Biochemist: The target is a recombinase from a Clostridiales bacterium, possibly just one domain of it.

Target sequence: MGQFSPAISVNYTPAFTTVLADCELIRQTLCDTKALYAEMQQEQDEMAVVSELMQAHIKKNASVAQSQEAYAQEAERIEKRYNAALEHYTALETEKEKRMRKSKEIGAFITTLKKQPLTVPEWNERLWITLLDTATVQRDGKIVFRFKSGVDIIA

Starting minibinder: SPGDVEFDMEDFFLGDPEALSPEQKEARRKTLAALPEVARKRLAIPLLSENFGDISPNELASVLNAR

The predicted pose of the binder on its target:
């Protein structure tokens, strides 16, 4: 295993508290399901309304003379409305499950980070090696840190 | 670019700093001094992007900027 520079033994704990809070904010924001539950309720209510409309439409055809073409056109319109609501409900349920799974994964990652002894020099170097690709010291004094993810941070 | 000193970060930490030229040693010293500021910036973005490839860095930045 290679040698670790003493200069990187500086304690990064305060910076990692900020990083952990930012990770938690990202988890809460990207994985929030409250709006999805509200939209799912809206689609359930729509499906219930449309079901009542179809029942009324069927009853009307049984007791009132009308064009079978007009009846079929209205039935198709009602059916399309129901299917659109069902399709959207199903997509919302899929998205909700995706967010819940992602929330657990990010939460587990945050817990793992909290347990790391990041203040020891060897561990700090391993963190940086894991995340960083290159560092470029430019003539103007700026330093560009390119992360393996493709993200650049300029210091 | 002419005058730039670029480091592969694996070699930067695991390599022998005594093998570097004086220009490279000075650049290495500046790079080491900058790491605490990098840690204070939005390190959560690259950290999550590296470990969760289906979350775009722009999406992460939007969350943090909205705060």
């Amino acid at each position: 295993m290679g040698q670790f520079s003493p200069a990187i033994s500086v304690n990064y704990t305060p910076a990692f508290t900020t990083v952990l809070a930012d990770c938690e904010l990202i988890r809460q924001t990207l994985c929030d399901t409250k709006a999805l539950y509200a939209e799912m309720q809206q689609e359930q209510d729509e499906m219930a309304v449309v079901s009542e409309l179809m029942q009324a439409h069927i009853k009307k055809n049984a007791s009132v003379a009308q064009s079978q073409e007009a009846y079929a056109q209205e039935a198709e319109r009602i059916e399309k409305r129901y299917n659109a609501a069902l399709e959207h409900y199903t997509a919302l349920e899929t998205e909700k499950e995706k967010r819940m799974r992602k929330s657990k994964e990010i939460g587990a990652f945050i817990t793992t980070l909290k347990k790391q002894p990041l203040t020891v020099p060897e561990w700090n170097e391993r963190l940086w090696i894991t995340l960083l690709d290159t560092a470029t010291v430019q003539r103007d004094g700026k330093i560009v840190f390119r992360f393996k993810s493709g993200v650049d941070i300029i210091a | 670019s002419p005058g730039d000193v670029e480091f592969d970060m694996e070699d930067f930490f695991l390599g022998d700093p005594e093998a570097l030229s004086p220009e490279q040693k000075e650049a290495r010293r500046k790079t080491l001094a900058a790491l605490p500021e990098v840690a204070r910036k939005r390190l959560a973005i690259p950290l999550l992007s590296e470990n969760f490839g289906d979350i775009s860095p722009n999406e992460l930045a939007s969350v943090l900027n909205a705060r």

Structural biologist: Every structure and binding effect we discuss is predicted by computation, not measured.

Biochemist: The first round makes the binder replacements T31I and R42F. What do they do?

Structural biologist: T31 rests on target F145, and R42 grazes target I153. The pair is predicted to boost binding and becomes the reference, our running best. I31 reaches target A135, V137 and F145, while F42 meets W123, L131 and F147. Both put nonpolar side chains against nonpolar surface, so either could be responsible.

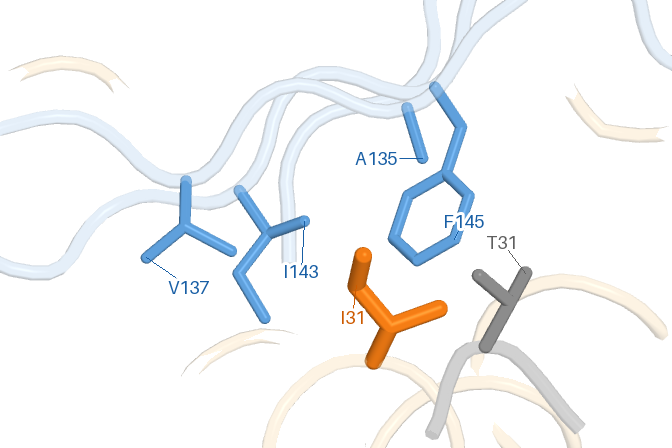
T31I beside target A135, V137, I143 and F145, with the old side chain gray, the new one orange and target residues blue. Throughout, dashed lines are the polar contacts of just the one model drawn; the text goes by what most predictions agree on, which may be fewer bonds.

Biochemist: What about A39I with N65F?

Structural biologist: A39 sits against target P14, W123 and W128; N65 hydrogen-bonds to the target backbone at D152 and I154. This design is less likely to bind, by the model. I39 shifts to target W123, L132 and F147, and F65 finds no stable partner. Crowding at 39 or the missing hydrogen bonds could explain it.

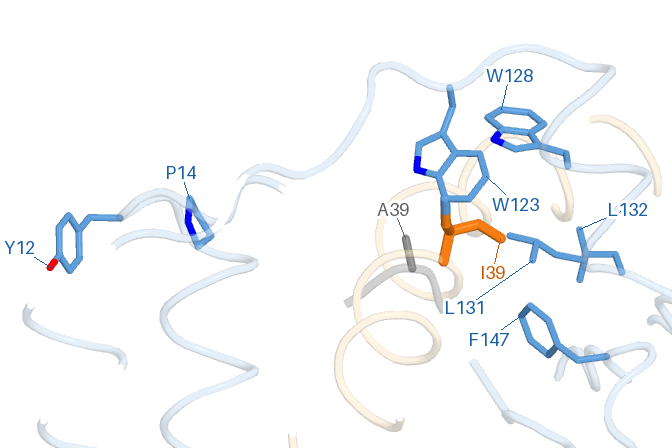
A39I among target P14, W123, W128, L132 and F147.

Biochemist: And L35S with N51E?

Structural biologist: L35 lies on target Y12, W128 and F145, and N51 on F109. Predicted binding is about unchanged, so the reference stays. S35 touches target W128 and hydrogen-bonds to the backbone of V10, perhaps offsetting lost packing. E51 keeps the F109 contact.

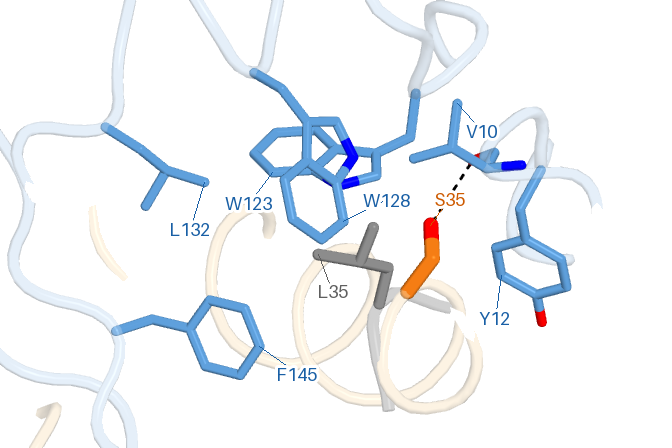
L35S near target V10, Y12, W128 and F145.

Biochemist: How do P2E and L43E fare?

Structural biologist: P2 skims target R139, while L43 contacts P14, V19 and W123. The design comes out ahead in the prediction, and both replacements carry forward. E2 makes a backbone hydrogen bond to target R139. E43 touches target V19, V120 and P121 and hydrogen-bonds to W123, so that site seems to accommodate a polar tip.

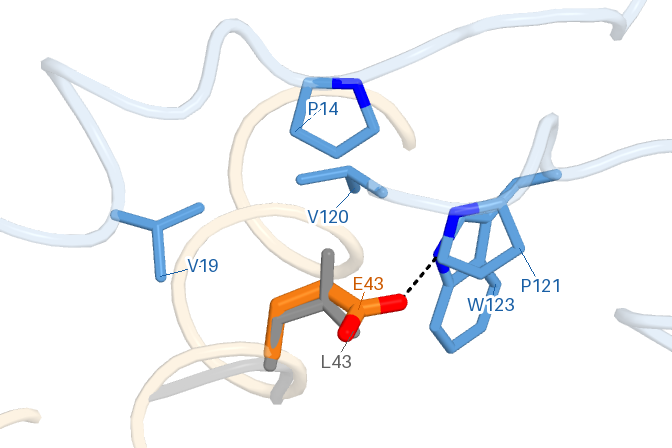
L43E with target P14, V19, V120, P121 and W123.

Biochemist: Take P57A and N58D, in the binder's third helix.

Structural biologist: Both original residues brush target V151, and N58 also G150. The prediction hardly moves, leaving the reference in place. The new residues are just as peripheral, which probably explains it.

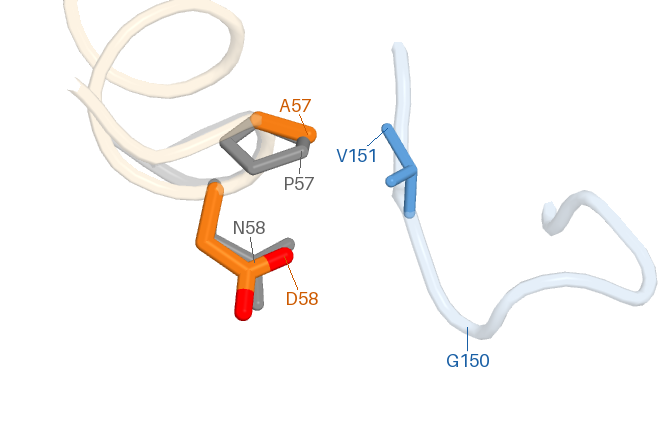
P57A and N58D beside target G150 and V151.

Biochemist: What if E2P restores the proline, alongside K30R?

Structural biologist: E2 has its bond to target R139; K30 only grazes V137 and I143. The result is level in the prediction and is not kept. P2 loses the bond, and R30 remains marginal. That suggests L43E mattered more than P2E earlier, though K30R clouds the comparison.

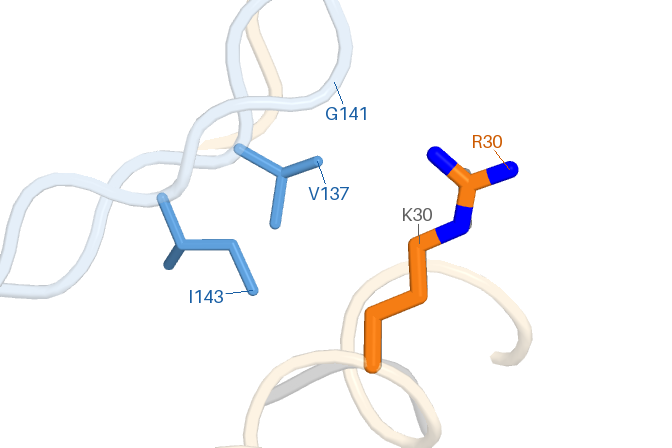
K30R near target V137, G141 and I143.

Biochemist: Next, G15Y and A44V?

Structural biologist: G15 is barely in reach of target Q3, as A44 is of V19, D22 and C23. The model sees no real change in binding, and the reference holds. V44 settles against target V19 and D22, but Y15 has no lasting contact. Binder E10 and L14 lose target I129, possibly cancelling any gain.

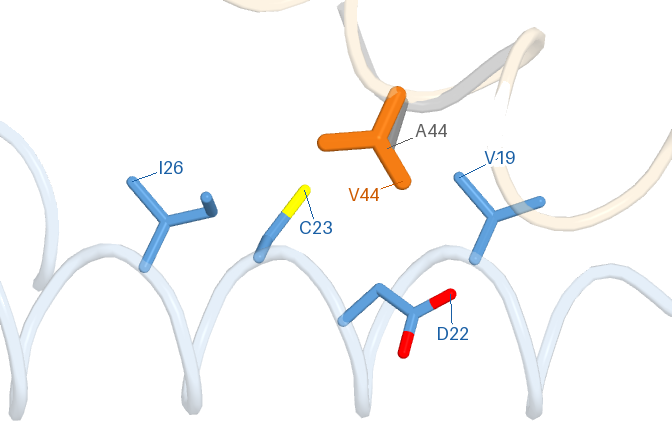
A44V facing target V19, D22, C23 and I26.

Biochemist: What happens with A27V and V63D?

Structural biologist: A27 touches target V137, and V63 nestles against I26, T29 and L30. These replacements are predicted to diminish binding and are dropped. V27 only skims target V137, while D63 retains just T29. A carboxylate probably suits that largely nonpolar patch poorly, though V27 may contribute.

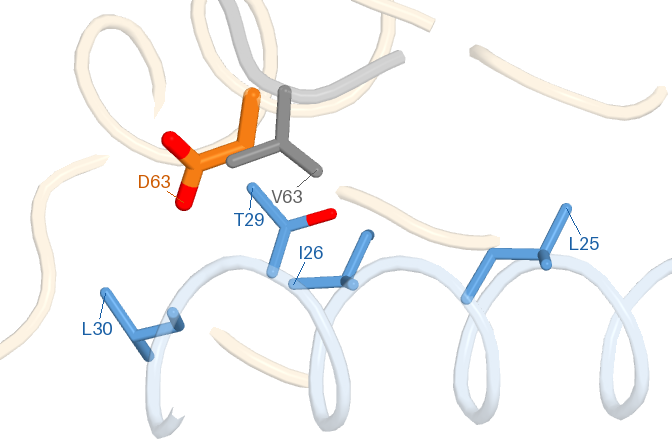
V63D against target L25, I26, T29 and L30.

Biochemist: And E43N with R67H?

Structural biologist: E43 has its hydrogen bond to target W123 and neighboring contacts; R67 leans on L25. The design ties with the reference in the prediction and does not replace it. N43 keeps target V19 and W123 without the bond, and H67 adds T29. Apparently neither that bond nor the negative charge is essential.

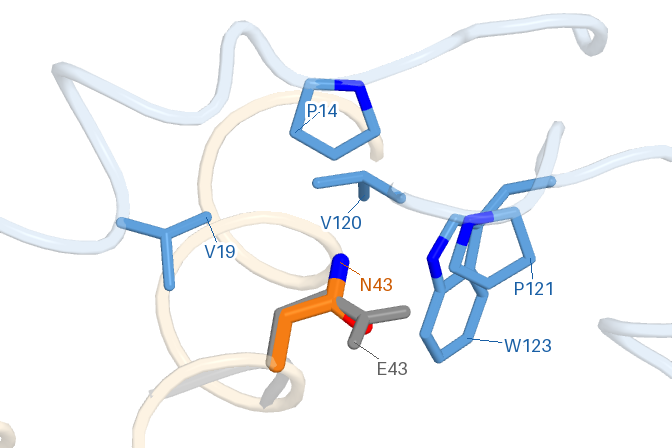
E43N near target V19, V120, P121 and W123.

Biochemist: How about D8N and L35Q?

Structural biologist: D8 lies at the fringe of target D133 and T134, and L35 now contacts V10, W128 and F145. Binding is predicted to stay much the same, so neither is adopted. N8 remains peripheral, while Q35 keeps both target aromatics. Position 35 again seems to accept a polar side chain.

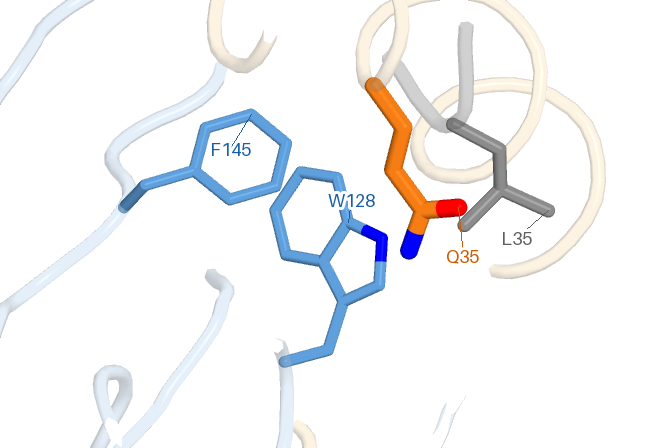
L35Q by target W128 and F145, with the old binder laid onto the new pose.

Biochemist: Suppose it is L35F, together with N65K?

Structural biologist: L35 starts with those same three partners, and N65 with its bonds to the target backbone. This one comes out behind in the prediction and is set aside. F35 keeps target W128 and F145, but K65 touches only V151. Both rounds that replace N65 lose its hydrogen bonds and fare worse, which implicates it without isolating it.

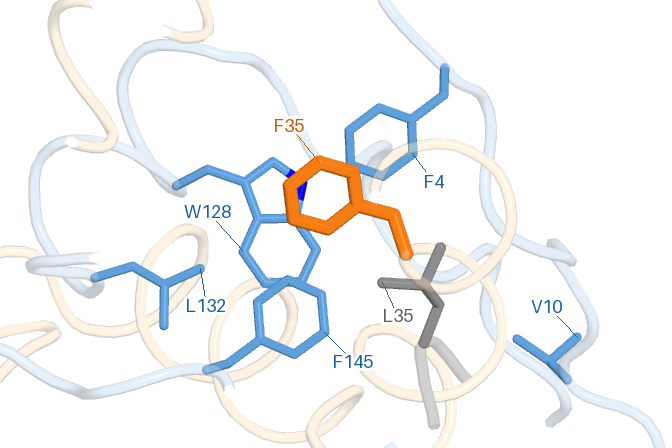
L35F among target V10, W128, L132 and F145.

Biochemist: What do K30M and L32R do?

Structural biologist: K30 hovers near target V137 and I143, and L32 near V10. They make no clear difference to predicted binding, and the reference stands. M30 packs against target V137, and R32 hydrogen-bonds to the backbone of I8. Meanwhile binder R40 loses its salt bridge to target D22, so gains and losses may balance.

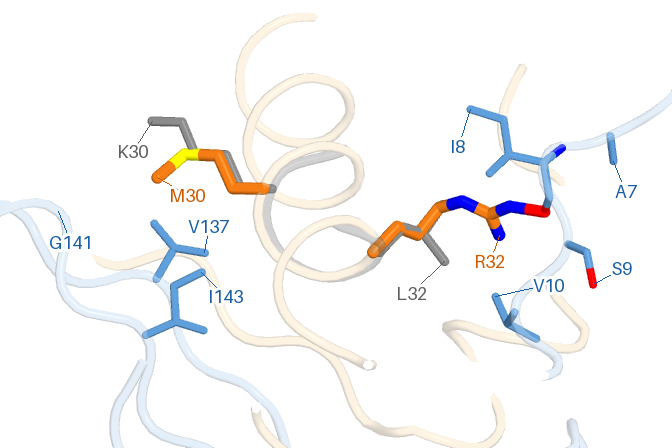
K30M and L32R near target I8, V10, V137 and I143.

Biochemist: Then A39L with R40Y?

Structural biologist: A39 fits against target Y12, W123 and W128; R40 touches T18 and V19 and pairs with D22. The design is far less likely to bind, by the model, and is discarded. L39 contacts target V120, W123 and W128. Y40 reaches target Y12 and P14 and hydrogen-bonds to D22, without the charge pairing. Binder F42 and E43 each lose a contact, so the bulky pair may displace their helix.

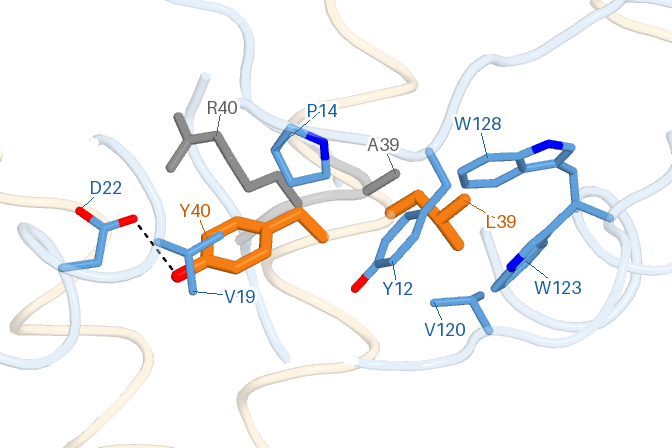
A39L and R40Y among target Y12, P14, D22, W123 and W128.

Biochemist: And R40Y with P57Q instead?

Structural biologist: R40 begins in its salt bridge, with P57 at the edge of target V151. This is predicted to diminish binding, though less severely, and is not kept. Y40 hydrogen-bonds to target Y12 and D22; Q57 has no consistent partner. Tyrosine is the shared suspect, and A39L probably deepened the previous loss. Since the bridge also disappears in a neutral round, ring shape may matter as well as charge.

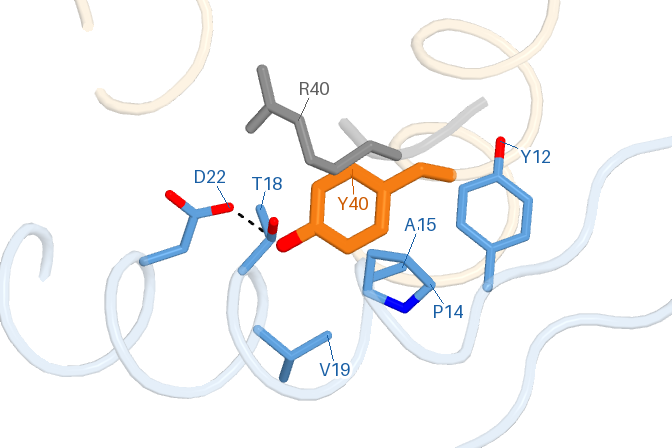
R40Y beside target Y12, T18, V19 and D22.

Biochemist: What about P46M and L60A?

Structural biologist: P46 has no steady hold on the target here, and L60 rests on target I26. The pair is predicted to boost binding and gives us a new reference. M46 still makes no steady contact and A60 still touches I26, so their own contacts don't explain it. Removing a helical proline or trimming bulk might improve the fit: binder A44 gains target V19 and D22, and binder I55 gains I106.

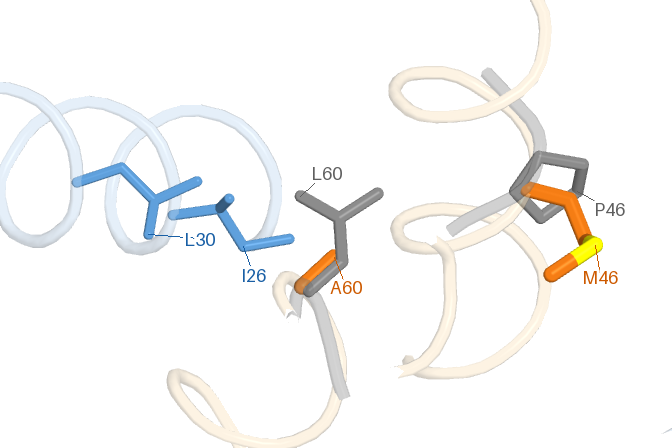
L60A and P46M, with target I26 and L30.

Biochemist: How do D4N and E6L compare, around the binder's strand?

Structural biologist: D4 touches target T136 and Q138 and bonds to the R139 backbone; E6 lies on T134 and T136. The prediction is essentially flat, so we keep the reference. N4 loses the hydrogen bond, and L6 keeps only target T134. This strand probably depends more on backbone pairing than on these side chains.

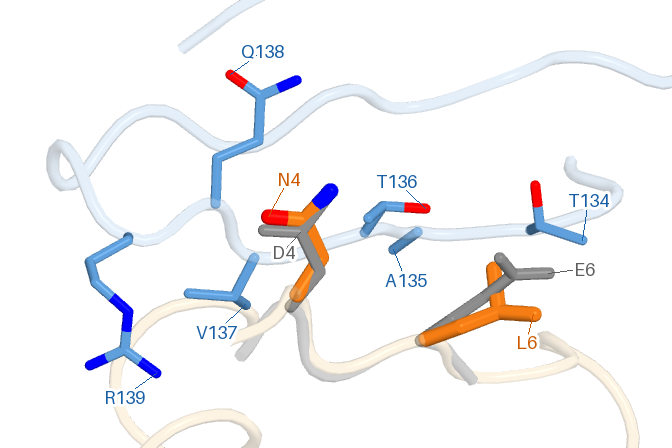
D4N and E6L along target T134, T136, Q138 and R139.

Biochemist: And two methionines, I31M and L64M?

Structural biologist: I31 covers target A135, V137, I143 and F145, while L64 covers D22, L25 and I26. The design is about as likely to bind, by the model, and the reference remains. M31 keeps target A135 and F145, and M64 all three partners. Another nonpolar chain of similar size seems to serve.

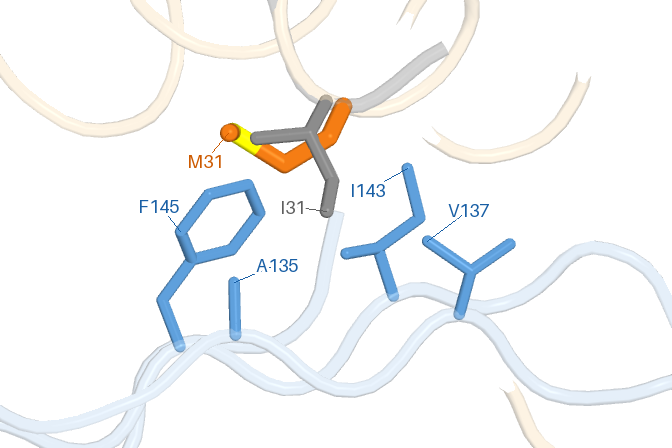
I31M against target A135, V137, I143 and F145.

Biochemist: What comes of A60I with A61L?

Structural biologist: A60 contacts target I26, and A61 just brushes V151 and D152. The pair comes out behind in the prediction and is left out. I60 stays on target I26 and L61 gains V151 and I153, but binder A44 loses V19. That contact appeared in the round that shrank position 60, so bulk here may hinder close seating.

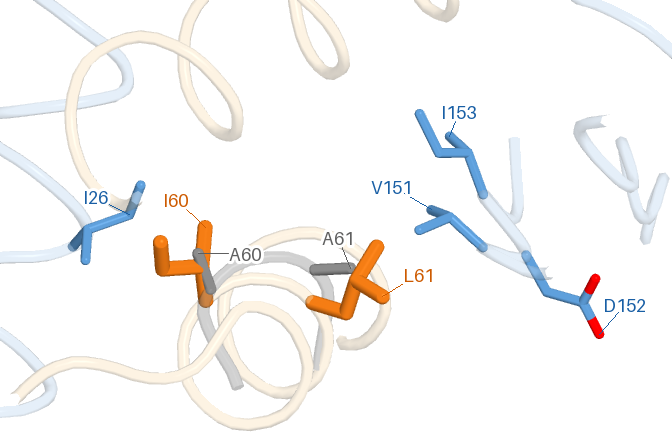
A60I and A61L near target I26, V151, D152 and I153.

Biochemist: And A27L with A34D?

Structural biologist: A27 sits on target V137, and A34 on F145. Predicted binding holds steady, as does the reference. Both contacts survive, and D34 adds target A155. With leucine tolerated at 27, V63D looks the likelier cause of the earlier loss.

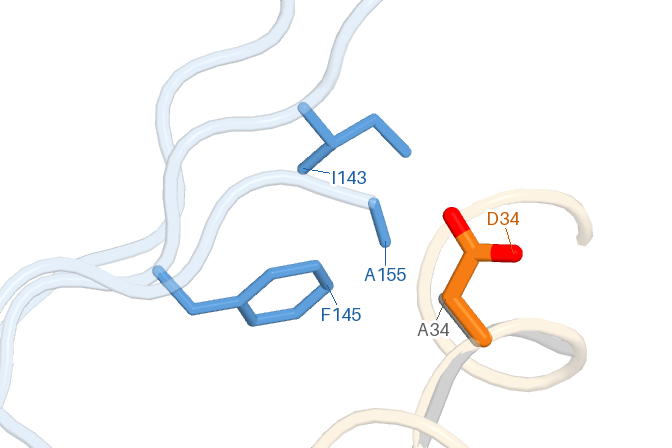
A34D beside target I143, F145 and A155.

Biochemist: Which design is best overall?

Structural biologist: The one carrying P2E, T31I, R42F, L43E, P46M and L60A. It comes out far ahead of the start in the prediction, with a confidently modelled interface.

Final sequence: SEGDVEFDMEDFFLGDPEALSPEQKEARRKILAALPEVARKFEAIMLLSENFGDISPNEAASVLNAR

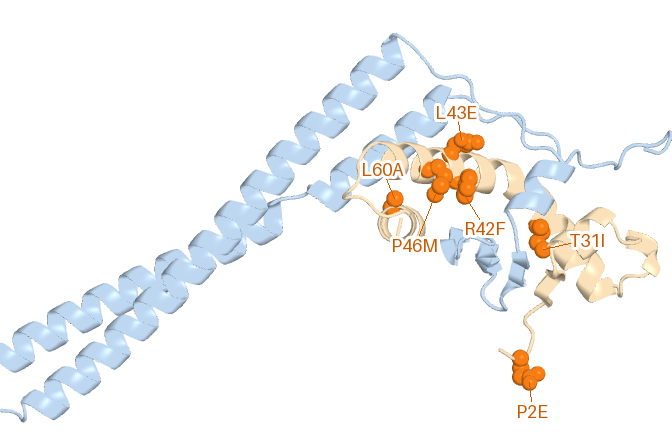
The whole final complex, with the target pale blue, the binder pale orange and side chains that differ from the start as orange spheres.

Biochemist: So what does this target want from a binder?

Structural biologist: The predictions favor a strand and two helices carrying most of the interface. Binder V5, F7 and M9 pair through their backbones with target V137, A135 and D133. Nonpolar side chains cover the target's hydrophobic patches: isoleucine or methionine at binder 31 by F145, phenylalanine at 42 by W123 and F147, and valine at 63 by I26 and L30. Binder V38, L47, L48 and F52 add packing, though no round varies them.

The favored polar residues are binder R40, facing target D22, and N65, bonding to the target backbone. Position 43 accepts glutamate or asparagine, and the best design has methionine rather than proline at 46. The predictions also favor small side chains at 39, 60 and 61, and avoiding tyrosine at 40, aspartate at 63 and the loss of N65. Because replacements come in pairs, each single-position preference remains an inference.